# Nanobody mutations against Fructobacillus YitW

The target is the N-6 adenine-specific DNA methylase YitW from Fructobacillus.

Target sequence: MANQKEMQKKITTSLSRVIDPELKIDIVNLGLINQVTVQGNRAIVDLTLTTLGCPLTKILENDIRNQLLSLSEIQEVEVVLTWEPAWNRGRLSPYARIALGL

Starting nanobody, numbered sequentially along the chain: EVKLVESGGGLVQPGGSLRLSCAASGFTSDIYLTGWYRQTPGKQRDLVADISWDGSIRYGDSVKGRFTISRDNTKNTVYLQMNSLKPEDTAVYYCARIDFDGFPAADYWGQGTQVTVSS

In silico complex, binder last:
Amino acid sequence: MANQKEMQKKITTSLSRVIDPELKIDIVNLGLINQVTVQGNRAIVDLTLTTLGCPLTKILENDIRNQLLSLSEIQEVEVVLTWEPAWNRGRLSPYARIALGL
Amino acid sequence: EVKLVESGGGLVQPGGSLRLSCAASGFTSDIYLTGWYRQTPGKQRDLVADISWDGSIRYGDSVKGRFTISRDNTKNTVYLQMNSLKPEDTAVYYCARIDFDGFPAADYWGQGTQVTVSS
């Protein structure tokens, strides 16, 4: 891909539409994304969650998949769950921190 | 070296207007939020307004309808037009930028500009 920056922007924009249904804040501002890798038409999203085995994991994975597959450049999405490094409040954006009253 | 330079604060009478500017330099990210937060002594910073990389705008409830955020990408500058100012708008106003090129996001803050609304 000659336009890595452009693909990163499209993917991050799409991921910002994925809302944590409990907190009502998008997963980008919540700091749940560790890394995104694009290999041709395949996107790999490395996702961490605040709680191991959280019942929201499947919902978020499906929403991530749906959002990224709506991009014409992406035909395959892999969501990888990583528990290291552990999520912490320092990963919240200033917007999310203020919205949560922290 | 990245830098945010705020200007436009000052003393104004109730009902008056001010325009704040936040000029950004040295940033390479295309995926960012830029906005304004304000703080009174002894309180947490509150969102005033921000504008995202896709042009989406958010306002704090207490300023909605009175303040307008805008962006000039050719000058890398974000503006806050503050109309119908009230004494409760008195605060230090901070420009903040949140870059999402990497994860987790990196945040950058200006030094703040004082806005005082008083007769």
């Amino acid at each position: 891909m000659a336009n890595q920056k452009e693909m990163q922007k499209k993917i991050t924009t799409s991921l910002s539409r994925v809302i944590d249904p409990e907190l009502k804040i998008d997963i980008v501002n919540l700091g749940l994304i560790n890394q995104v890798t694009v290999q041709g038409n395949r996107a790999i999203v490395d996702l961490t969650l605040t709680t191991l085995g959280c019942p929201l994991t499947k919902i978020l994975e499906n929403d991530i998949r749906n959002q990224l597959l709506s991009l014409s450049e992406i035909q395959e999405v892999e969501v990888v769950l990583t528990w290291e490094p552990a999520w912490n409040r320092g990963r919240l954006s200033p917007y999310a921190r203020i919205a949560l009253g922290l | 070296e990245v830098k945010l330079v705020e200007s436009g604060g000052g003393l104004v009478q109730p009902g008056g207007s001010l325009r704040l500017s936040c000029a950004a330099s040295g940033f390479t990210s295309d995926i960012y939020l830029t906005g304004w937060y304000r703080q009174t002594p002894g309180k947490q910073r509150d969102l005033v307004a921000d504008i995202s990389w896709d042009g989406s705008i958010r306002y704090g409830d207490s300023v909605k309808g009175r303040f307008t955020i805008s962006r000039d990408n050719t000058k890398n500058t974000v503006y806050l037009q503050m109309n119908s100012l009230k004494p409760e708008d008195t605060a230090v106003y901070y420009c903040a930028r949140i870059d999402f090129d990497g994860f987790p996001a990196a945040d950058y803050w200006g030094q703040g500009t004082q806005v005082t609304v008083s007769s």

All structures and binding outcomes here are computed predictions, and none has been checked by experiment.

## Step 1: R58Y

Binder R58, in CDR2, becomes an aromatic tyrosine. The starting design has no reliable docking position, so the arginine has no assignable contacts. As a variant of this parent sequence, R58Y is predicted to be a weaker binder, and it is dropped. The mutant cannot be placed reliably either, which leaves the cause open.

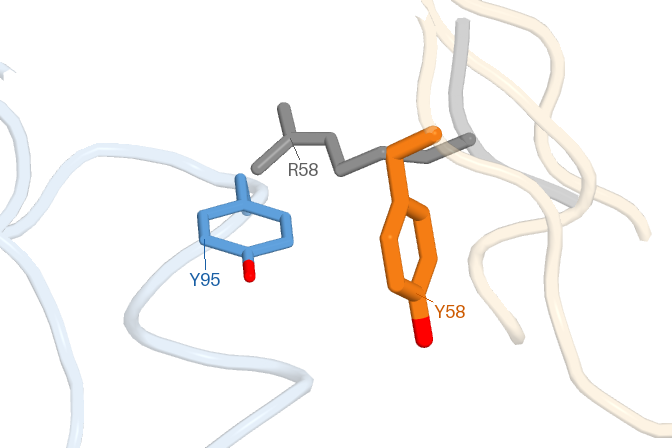
R58Y near target Y95, with the old side chain in gray, the new one in orange and the target in blue. Each close-up shows one of several predicted models, with close polar atoms joined by dashes; the discussion ignores those that don't recur across predictions.

## Step 2: D107W

Binder D107, in CDR3 and without a defined partner, trades its negative charge for a bulky indole. With D107W in place, the modelled binder underperforms the parent sequence. Placement remains uncertain, so I can't separate lost charge from added bulk.

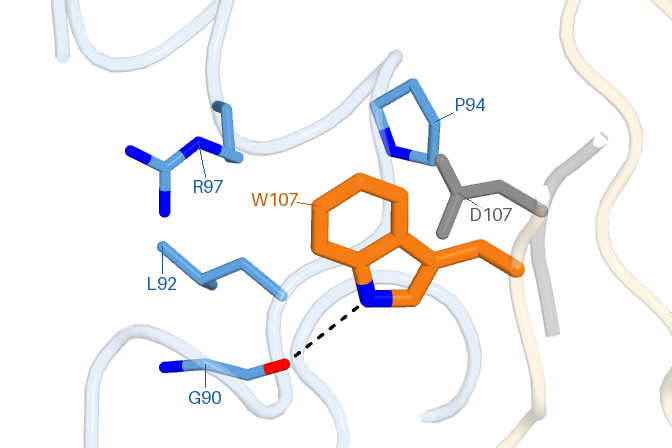
D107W with target G90, L92, P94 and R97.

## Step 3: W53T

Binder W53 in CDR2, whose contacts are also unresolved, shrinks to threonine. Compared with the parent sequence, W53T is predicted to reduce affinity. The large ring may offer useful surface, though there is no dependable complex to confirm it.

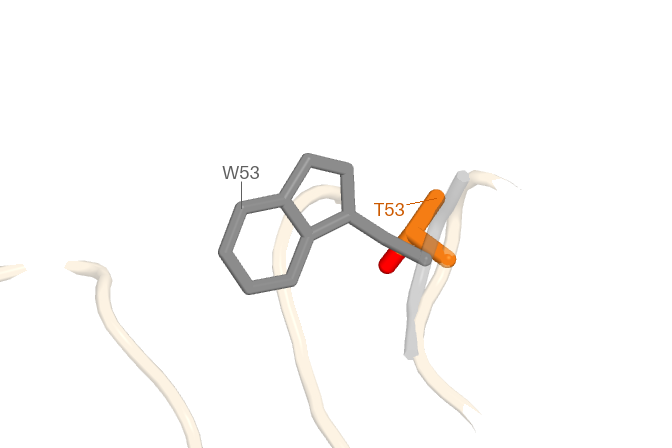
W53T with the old binder overlaid on the new pose and no target residue close enough to draw.

## Step 4: I31T

Binder I31 in CDR1, again with no assignable contacts, becomes threonine. Predicted binding after I31T is about the same, and the parent sequence keeps isoleucine. Threonine preserves the beta branch while adding polarity, and the docking stays unsettled.

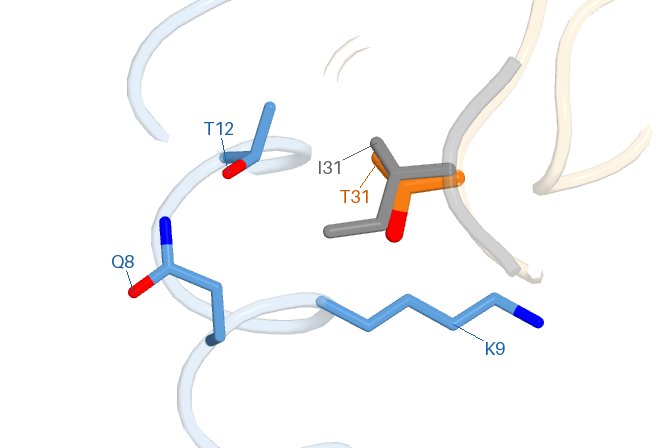
I31T with target Q8, K9 and T12.

## Step 5: D30R

This mutation reverses the charge of binder D30 in CDR1, whose partners are undefined. The way I see it, D30R is a predicted loss for binding. An electrostatic penalty is plausible, but the mutant gives no trustworthy contacts to support one.

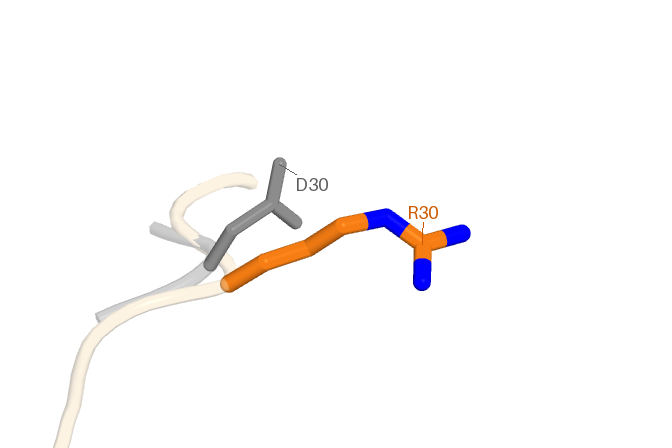
D30R with the old binder overlaid on the new pose and no target residue within drawing range.

## Step 6: R58F

Binder R58, still unplaced against the target, becomes phenylalanine. This variant is expected to bind more weakly than the parent sequence. Its docking is unresolved too, but the result suggests that tyrosine's hydroxyl is not the sole problem in step 1.

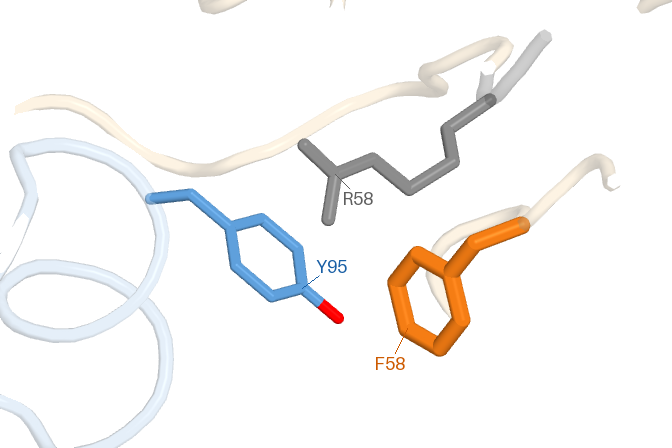
R58F with target Y95.

## Step 7: R58M

The same binder arginine now becomes methionine, which is long and flexible but neutral. With R58M in place, the binder falls short of the parent sequence in the prediction. No clear binding mode emerges. Since the aromatic replacements also lose, arginine's charged end may matter.

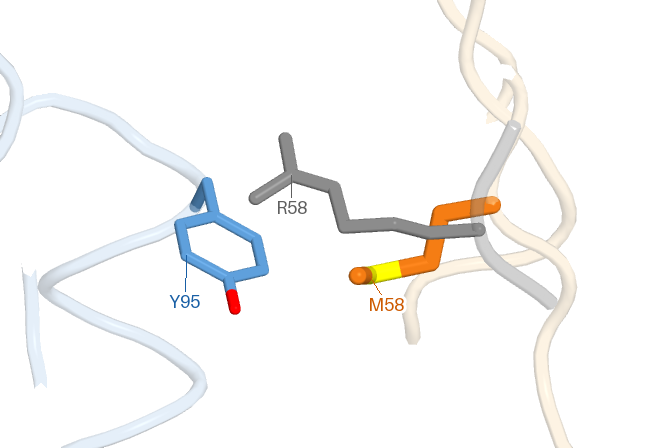
R58M with target Y95.

## Step 8: I98V

The parent sequence is still the starting design. Binder I98, in CDR3 and without assignable contacts, is shortened by one carbon. I98V is predicted to enhance affinity greatly, and this variant becomes the parent sequence.

The nanobody now docks in a defined way, with binder V98 against target P94. My inference is that valine fits beside the rigid proline ring where isoleucine would crowd the interface or its own loop.

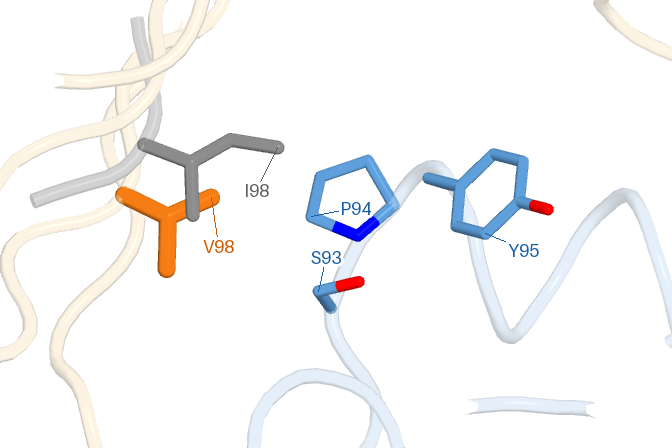
Binder I98V with target S93, P94 and Y95.

## Step 9: D107G

Binder D107, which now rests against target P94, loses its side chain. Predicted binding after D107G is far weaker, so aspartate stays. The defined docking disappears, perhaps because glycine both removes the proline contact and loosens the base of CDR3. Tryptophan also loses here, so bulk alone seems no substitute.

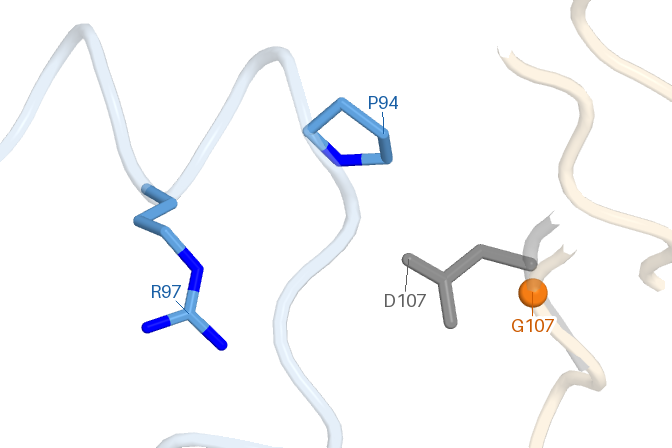
D107G with target P94 and R97.

## Step 10: A105G

Binder A105, in CDR3, has no consistent contact with the target and becomes glycine. I read A105G as a predicted gain for binding, and it joins I98V in the parent sequence.

G105 makes no lasting contact either, but binder A96 now meets target P94, and binder F103 meets target V36. The benefit is probably indirect: glycine allows backbone angles that alanine disfavors, which could let the loop settle.

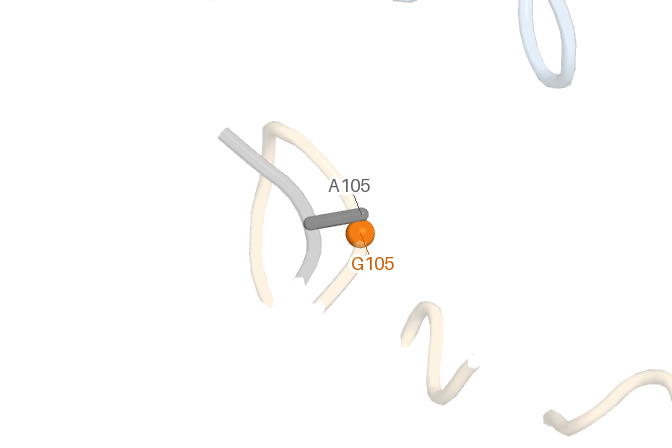
A105G, with no target residue near enough to show.

## Step 11: F100E

Binder F100, in CDR3, lies against target V28 and is replaced by glutamate. As a variant of the parent sequence, F100E is predicted to be a far weaker binder and is discarded. The complex is no longer reliably defined. A likely reason is the cost of putting a charge against nonpolar valine while giving up the ring.

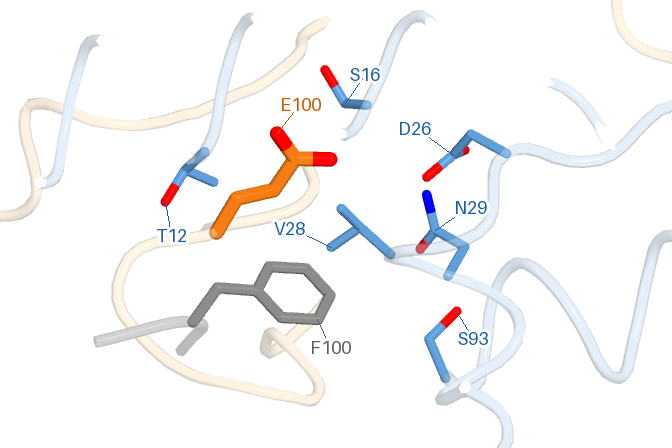
F100E with target T12, S16, D26, V28, N29 and S93.

## Step 12: R58N

Binder R58, now lying against target Y95, becomes asparagine. With R58N in place, the modelled binder underperforms the parent sequence. N58 holds no persistent contact, probably because it is too short. Given the losses with tyrosine, phenylalanine and methionine, I suspect that arginine's reach and flat, positive end together suit the target's aromatic ring.

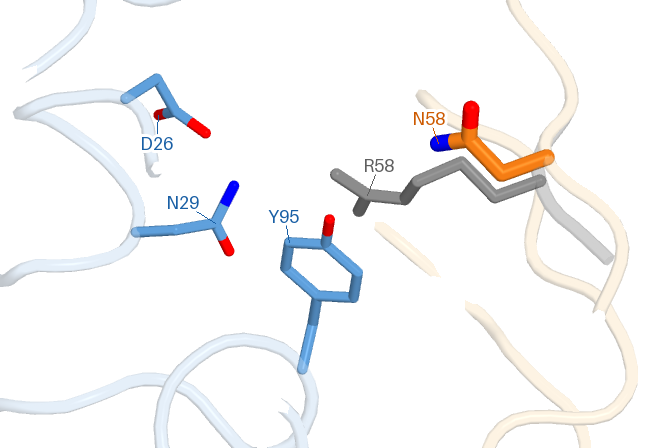
R58N with target D26, N29 and Y95.

## Step 13: W53T

W53T is tried again on the current parent sequence. Here binder W53 covers target K9, T12, T13 and S16 along a helix and hydrogen-bonds to T13. The mutation is predicted to reduce affinity sharply, so tryptophan stays. The mutant has no dependable docking position, presumably because threonine cannot span successive helical turns as the indole does.

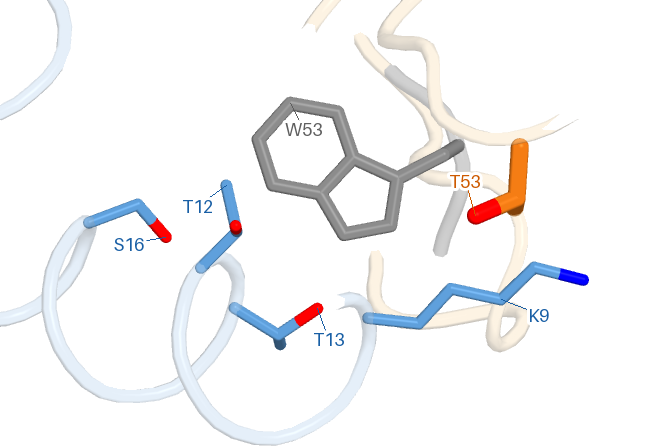
W53T with target K9, T12, T13 and S16.

## Step 14: F100Y

Binder F100, against target V28, gains a hydroxyl. Computed binding after F100Y is about the same, and phenylalanine is retained. Y100 keeps the V28 contact, although binder A96 loses its contact with target P94. The ring seems to do the work, with no net benefit from the hydroxyl.

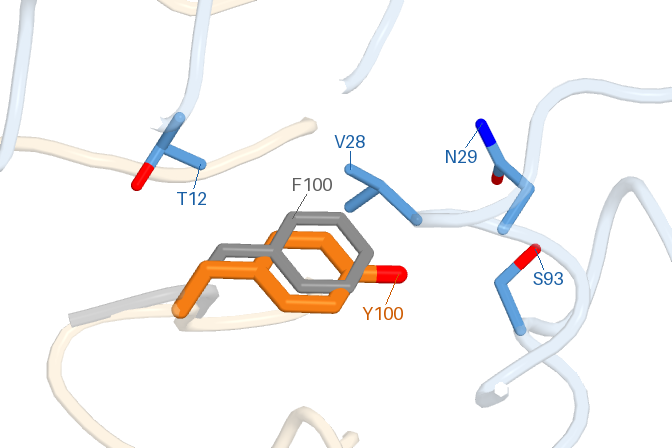
F100Y with target T12, V28, N29 and S93.

## Step 15: L33I

Binder L33, in CDR1, only grazes target N29 and becomes its isomer, isoleucine. To my eye, L33I is a predicted gain for binding, and it is carried into the parent sequence.

I33 still just brushes N29, but binder D30 gains a salt bridge with target K9. Branching closer to the backbone may reposition CDR1 enough to bring those charges together.

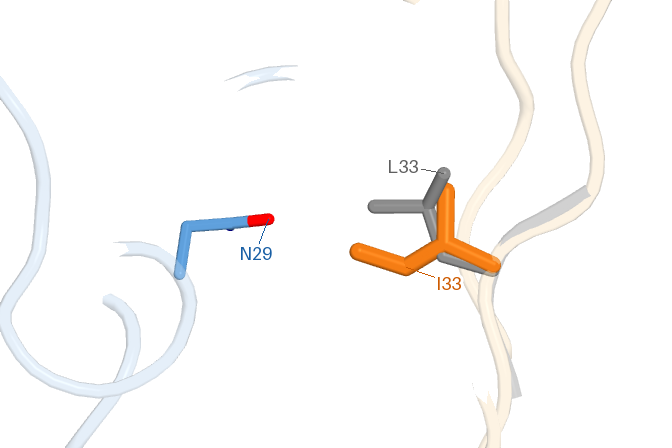
L33I with target N29.

## Step 16: F100L

Binder F100, still on target V28, becomes leucine. This variant is expected to be a weaker binder than the parent sequence and is not kept.

L100 still contacts V28, and binder D101 gains a backbone hydrogen bond to target Q8. However, binder D30 loses its salt bridge to target K9, binder R45 leaves target I98, and binder F103 leaves target V36. The smaller, nonplanar side chain may shift how the whole nanobody sits.

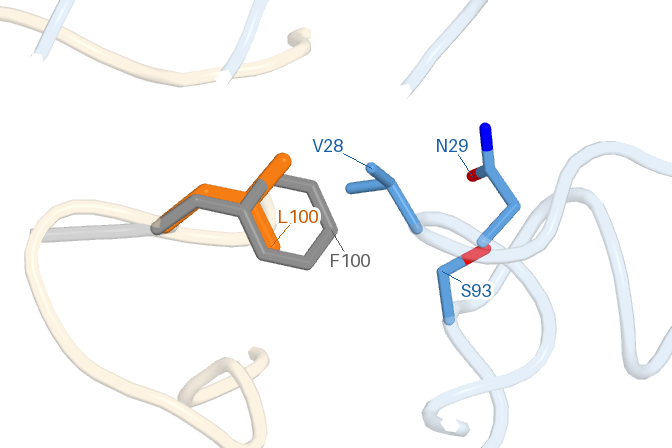
F100L with target V28, N29 and S93.

## Step 17: F100A

Binder F100 is trimmed to alanine, removing the ring that rests on target V28. With F100A in place, the binder is predicted to underperform the parent sequence by a wide margin.

A100 only skims target T12 and V28, and binder D30 switches its salt bridge from target K9 to K5. A methyl group probably leaves the space underfilled, which fits the milder loss with leucine.

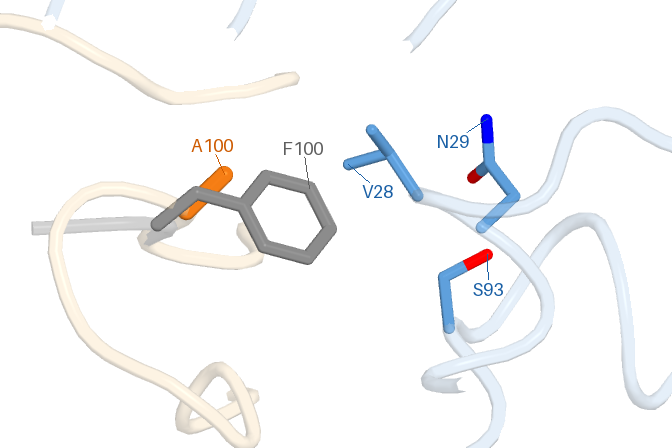
F100A with target V28, N29 and S93.

## The best design and what the target wants

The best design comes from step 15 and carries L33I, I98V and A105G. Its interface is confidently modelled, and its predicted binding is far better than that of the start.

Final sequence: EVKLVESGGGLVQPGGSLRLSCAASGFTSDIYITGWYRQTPGKQRDLVADISWDGSIRYGDSVKGRFTISRDNTKNTVYLQMNSLKPEDTAVYYCARVDFDGFPGADYWGQGTQVTVSS

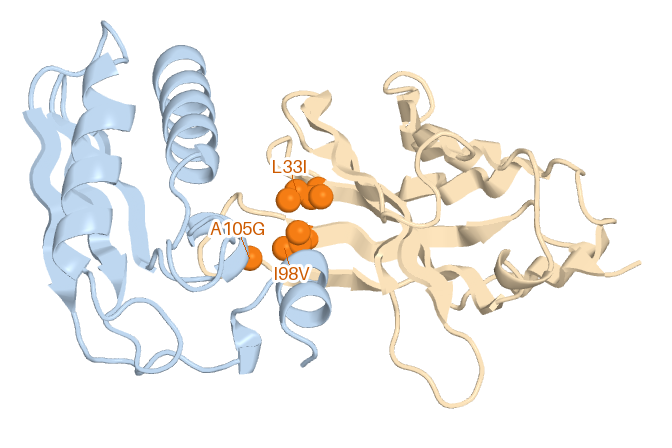
The final complex, with the target in pale blue, the binder in pale orange and side chains that differ from the start as orange spheres.

The predictions favor a close fit around target P94 and Y95. Binder A96, V98, D107 and the framework aromatics Y37 and W109 surround P94, while binder Y37, L47 and R58 meet Y95, with Y37 also hydrogen-bonding to its backbone. Valine is preferred to isoleucine at binder position 98, and arginine beats every replacement tried at 58. Aspartate suits position 107, where it forms a salt bridge with target R97 in the final complex.

Along the target helix from K9 to S16, the models favor the broad ring of binder W53 and an acidic residue at binder position 30 to pair with K9. Target V28 is best served by an aromatic at binder position 100, either phenylalanine or tyrosine. Binder F103 adds contacts with target T12, I33, N34 and V36, while binder I33 and G105 appear to help by positioning their loops.

On the binder, the predictions argue against shrinking W53, putting a small or acidic residue at 100, reversing the charge at 30, or replacing D107 with glycine or tryptophan. They favor keeping those contact residues and making small changes of shape around them.